Designing a minibinder against dihydroneopterin aldolase

The starting design was a helical minibinder of 79 residues, set against dihydroneopterin aldolase from unclassified Betaproteobacteria. Every structure and outcome here was computed, and none was measured in an assay.

Target sequence: MSLLTTKEFTDCRCIFFDELELSARIGVHPEEQNRTQKILVWLKLYLPQKNASSPSDNIKHVLDYDNVRAGITAIVSERHFYLQETLIDKIAAFCIELRNIKAVEVKIAKVEAYENCKAVGIEVIKWK

Starting binder: SEPAKQQNEMLTKLVEMASAIENTESPSVAQRALNALRRVLEDAEAFRREHGADPKIEEIIQKARELIAKYEEKVRRMQ

The binder lay with its first two helices against a mostly helical patch of the target. From the first, Glu9 and Lys13 hydrogen-bonded to the target's Ser23, while Met17 rested on its Thr73 and Ala74. From the second, Val29, Arg32 and Ala36 covered the target's surface from Ala70 to Glu78, along with Phe94. Binder Arg39 and Asp43 sat near target Arg25.

1. A36I, in the binder's second helix, made binding far less likely, by the model. Ala36 had rested against the target's Ser77, and with isoleucine there the binder could not be placed reliably. The spot probably had too little room for a branched side chain.

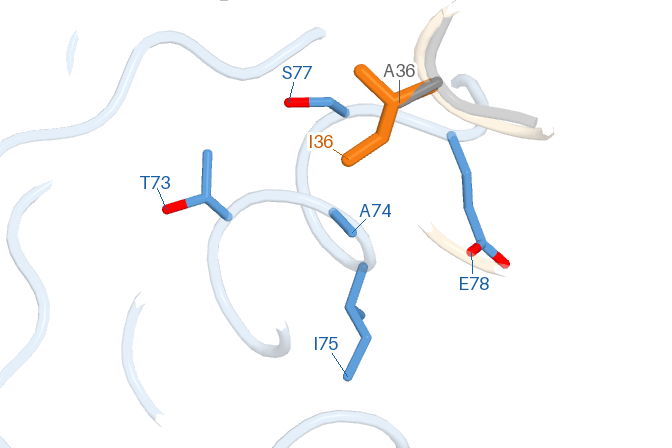
A36I laid onto the earlier pose near target Ala74, Ser77 and Glu78, with the old side chain gray, the new one orange and target residues blue. The close-ups each come from a single predicted structure, whose polar contacts are dashed; the text counts only contacts that most of the models share.

2. K13L, in the first helix, was predicted to bind better and was carried forward. Leucine gave up lysine's hydrogen bond to the backbone of target Ser23 but stayed against Ser77. Elsewhere, binder Val29 reached target Asn67, and binder Ala36 left Ser77. A shorter, uncharged side chain may have been cheaper to bury here.

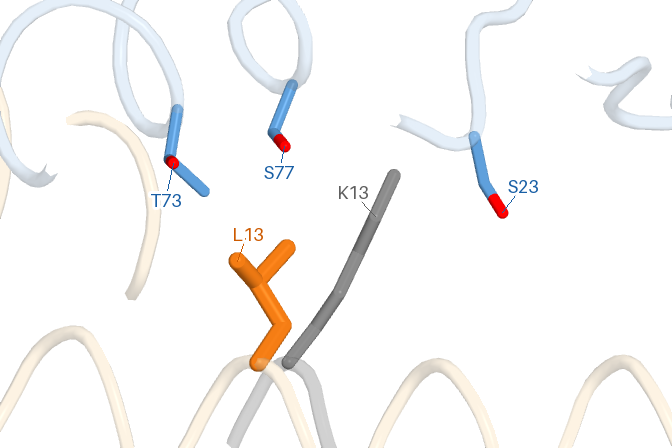
K13L with target Ser23, Thr73 and Ser77.

3. E16H came out far behind in the prediction. Glu16, in the first helix, had only grazed the target's Arg69 and Thr73, yet histidine left the binder without a dependable placement. Such faint contacts did not explain the drop, though the ring may have fitted poorly.

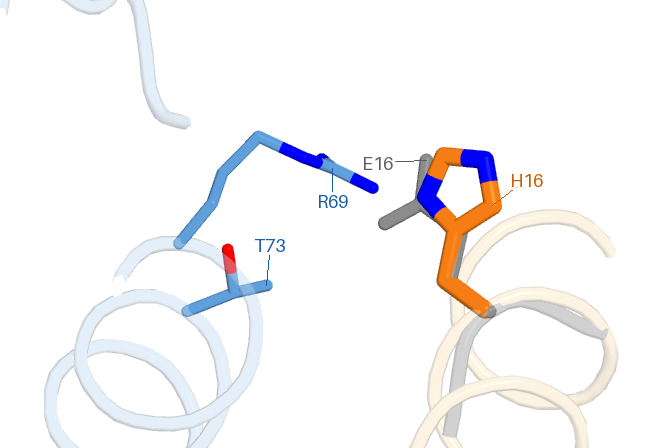
E16H laid onto the earlier pose, beside target Arg69 and Thr73.

4. With E9G, the design was expected to be a weaker binder. Glu9 had hydrogen-bonded to the target's Ser23 and Thr36, whereas glycine made no lasting contact. Glycine also tends to loosen helices, so the cost could have come from the lost bonds or a less stable first helix.

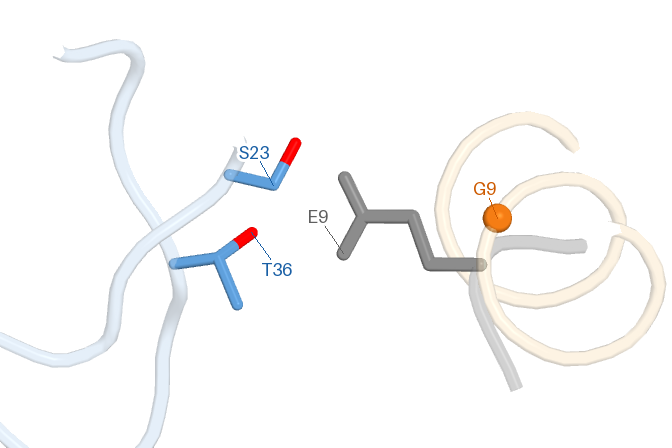
E9G with target Ser23 and Thr36.

5. V29Q was computed to be strongly unfavorable. Val29, early in the second helix, had nestled against the target's Asn67, Gly71 and Phe94, and glutamine kept only Phe94. Hydrogen bonds from binder Glu9 to target Thr36 and binder Thr24 to target Asn67 also disappeared. A longer, polar side chain seemed ill suited to this close, largely nonpolar spot.

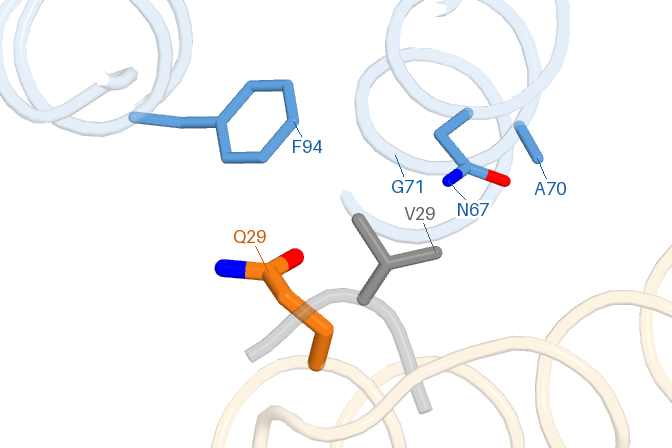
V29Q with target Asn67, Ala70, Gly71 and Phe94.

6. R32A came out ahead in the prediction and joined K13L in the best design so far. Arg32 had leaned on the target's Ile75, while the much smaller alanine met Ala74, Ile75 and Glu78. Binder Ala36 also returned to target Ser77. Removing bulk probably let the second helix settle closer, and the gain came even though binder Glu9 and Thr24 lost their hydrogen bonds to the target.

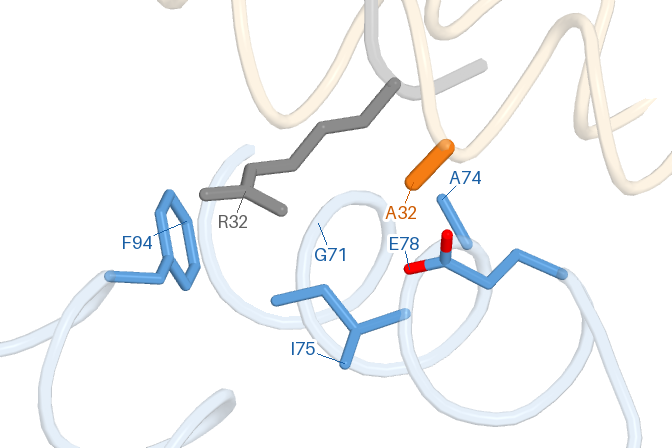
R32A with target Ala74, Ile75, Glu78 and Phe94.

7. The V29K variant was predicted to bind much worse. Valine had been seated on the target's Gly71 and Phe94, and lysine yielded no trustworthy arrangement of the complex. Like glutamine, it was probably too long and polar for the site, with the added burden of a charge.

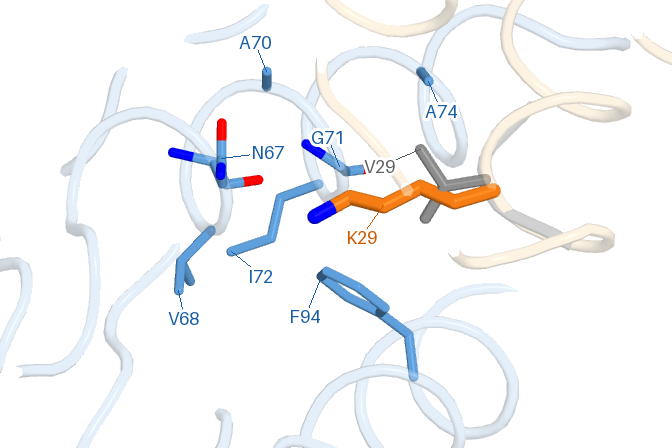
V29K laid onto the earlier pose, near target Ala70, Gly71, Ala74 and Phe94.

8. D43E left the design less likely to bind, by the model. Asp43, farther along the second helix, had formed a salt bridge with the target's Arg25, but glutamate found no stable partner. The charge was the same, which suggested that the pairing depended on side-chain length.

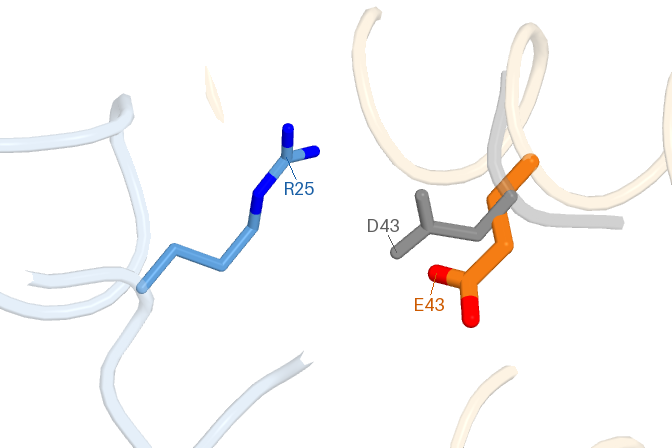
D43E with target Arg25.

9. E16Q made no real difference to the prediction and was not kept. Glutamine brushed the target's Arg69 and Thr73 just as glutamate had. The negative charge therefore seemed dispensable, and histidine's earlier penalty more plausibly reflected its shape.

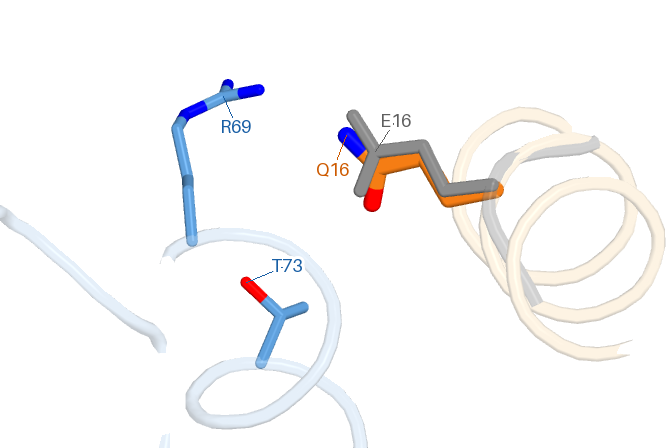
E16Q with target Arg69 and Thr73.

10. For V29F, the expectation was a far weaker binder. Phenylalanine retained valine's contacts with the target's Gly71 and Phe94 and added Ala70 and Ala74, but touching more did not help. Being nonpolar was apparently not enough. Every replacement tried here was larger than valine, pointing to a size limit.

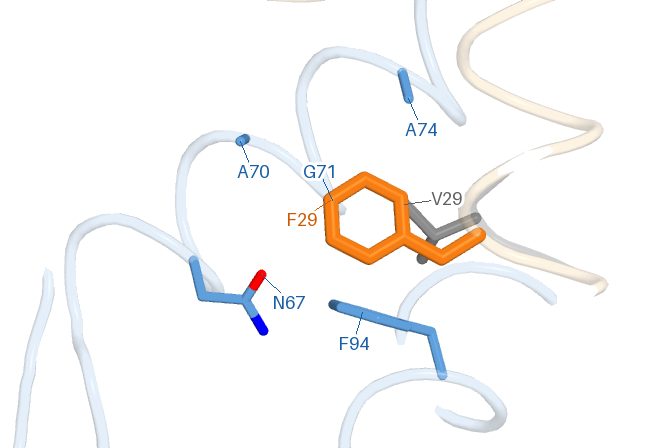
V29F with target Ala70, Gly71, Ala74 and Phe94.

11. L13I was computed to be unfavorable. Leucine had lain against the target's Ser77, a contact that isoleucine did not hold, although binder Glu9 regained its hydrogen bond to target Thr36. Isoleucine branches nearer the backbone, which may have kept it from reaching the same surface.

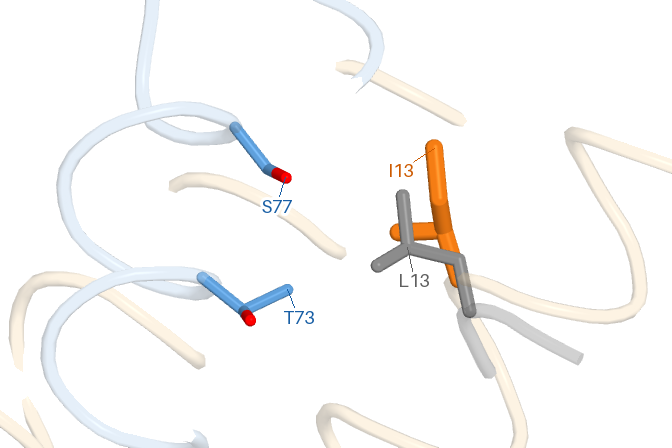
L13I with target Thr73 and Ser77.

12. S28I was expected to give a stronger binder, and it was added to K13L and R32A. Ser28, near the start of the second helix, had made no consistent contact. Isoleucine fitted against the target's Ile75, Lys90, Ala93 and Phe94, and the binder's loop residue Ser26 also came to rest on Phe94. The mutation appeared to fill a vacant, mostly hydrophobic patch.

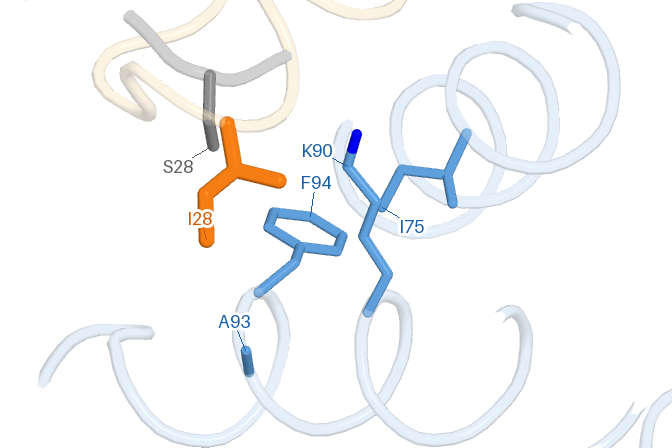
S28I with target Ile75, Lys90, Ala93 and Phe94.

13. A32K made the design much less likely to bind, by the model. Lysine kept alanine's contact with target Ile75 but exchanged Ala74 and Glu78 for Phe94, and the binder shifted. Its Glu9 recovered hydrogen bonds, while its Ile28 pulled away from target Ile75 and Lys90. As with arginine, a long, charged side chain here seemed to obstruct a close fit.

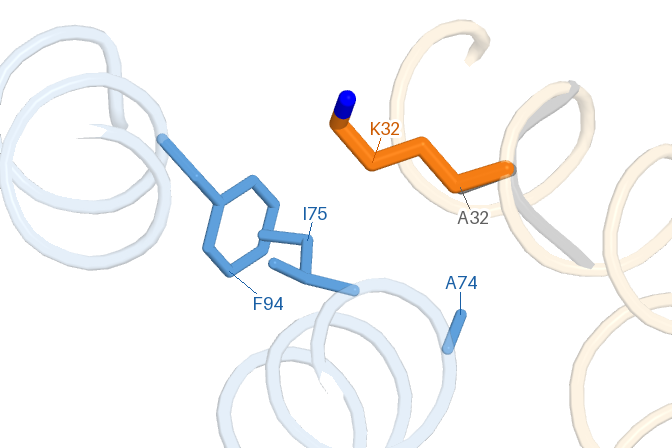
A32K with target Ala74, Ile75 and Phe94, showing the earlier binder laid onto the new pose.

14. I28F fell behind the best design so far in the prediction. Phenylalanine held none of isoleucine's contacts with the target's Ile75, Lys90, Ala93 and Phe94. Binder Ser26 also lost Phe94, while binder Arg39 met target Arg79. The rigid ring was probably the wrong shape for the patch.

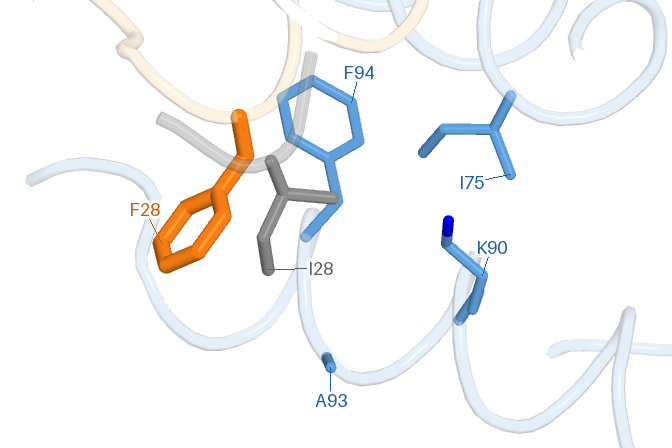
I28F with target Ile75, Lys90, Ala93 and Phe94.

15. M17W, in the first helix, was predicted to bind worse. Tryptophan covered the target's Thr73 and Ala74, as methionine had, and extended to Ser77. Binder Leu13 and Ala36 both lost their hold on that serine, so the large ring seemed to gain its contact at its neighbors' expense.

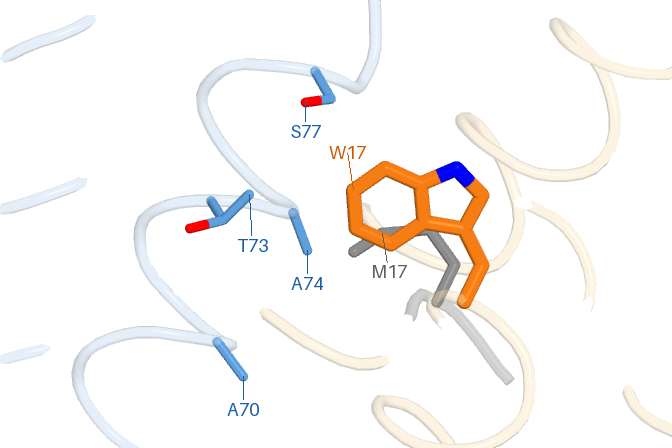
M17W with target Thr73, Ala74 and Ser77.

16. The model rated N35K as highly unfavorable. Asn35, in the second helix, had lain against the target's Glu78 and hydrogen-bonded to it. Lysine turned that bond into a salt bridge, but binder Ile28 lost target Ile75 and Lys90. The new charge pair apparently could not make up for poorer packing farther along the helix.

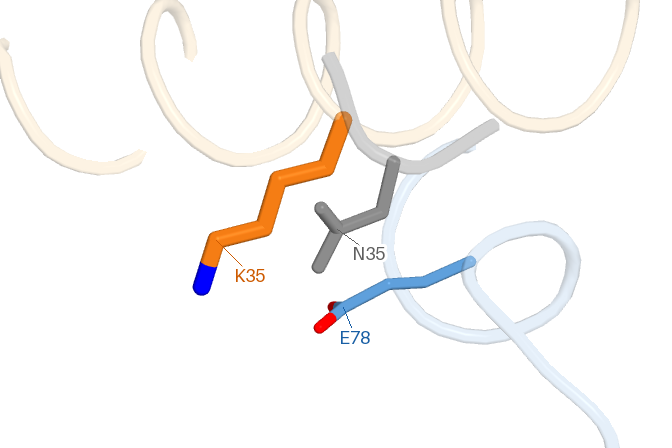
N35K with target Glu78.

17. With I28Y, predicted binding was worse. Tyrosine preserved isoleucine's contacts with the target's Ile75 and Phe94 but missed Lys90 and Ala93, and binder Arg39 again met target Arg79. Together with phenylalanine, this suggested that flat rings fitted the patch less well than a compact, branched side chain.

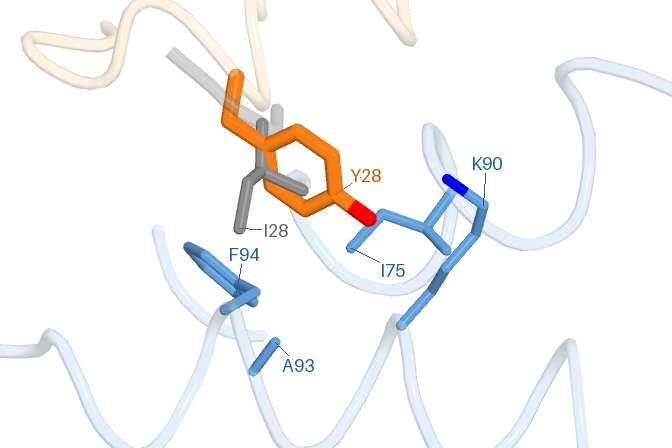
I28Y with target Ile75, Lys90, Ala93 and Phe94.

18. I28K was expected to be a much weaker binder. Lysine abandoned the patch that isoleucine had filled and only skimmed the target's Glu97. Binder Ser26 lost target Phe94, and a new salt bridge from binder Glu16 to target Arg69 did not compensate. A positive charge was probably unwelcome on a hydrophobic surface bordered by the target's own Lys90.

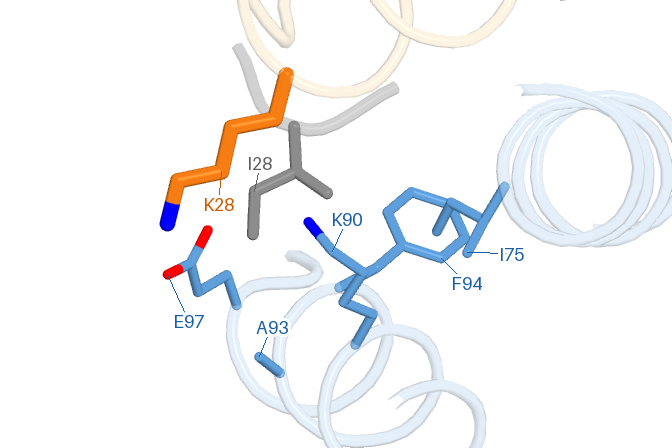
I28K with target Ile75, Lys90, Phe94 and Glu97.

The best design overall was variant 12, carrying K13L, S28I and R32A. It was predicted to bind far better than the starting design, and its interface was modelled with confidence.

Final binder: SEPAKQQNEMLTLLVEMASAIENTESPIVAQAALNALRRVLEDAEAFRREHGADPKIEEIIQKARELIAKYEEKVRRMQ

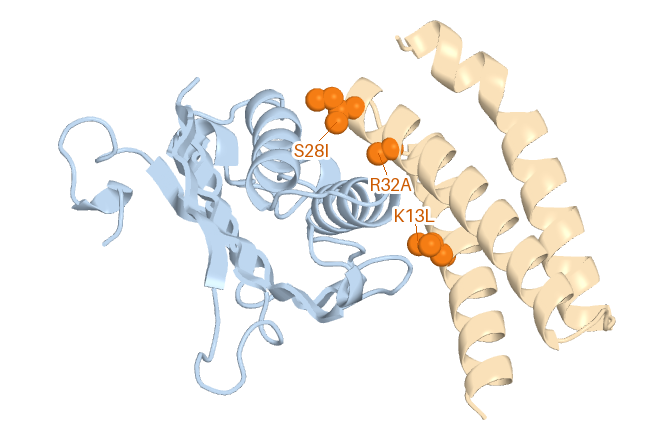
The whole final complex, with the target pale blue, the binder pale orange and the side chains that differ from the start as orange spheres.

Against this target, the predictions favored a close, largely nonpolar fit centered on the binder's second helix. That meant a branched aliphatic Ile28 against the target's Ile75, Lys90, Ala93 and Phe94, a compact Val29 over its Gly71 and Phe94, and small alanines at 32 and 36 facing the stretch from Ala74 to Glu78. On the binder's first helix, they favored Leu13 against target Ser77 and a flexible Met17 over target Thr73 and Ala74.

The preferred polar partners were short: binder Asn35 for target Glu78, and binder Asp43 for target Arg25. Binder position 16 accepted glutamate or glutamine but not histidine, and Glu9 fared better than glycine, although its hydrogen bonds were absent from the final interface. The predictions argued against aromatic rings at binder positions 17, 28 and 29, extra bulk at 32 and 36, and lysine at 28, 29, 32 and 35. Added contacts or salt bridges were no advantage when the surrounding fit suffered.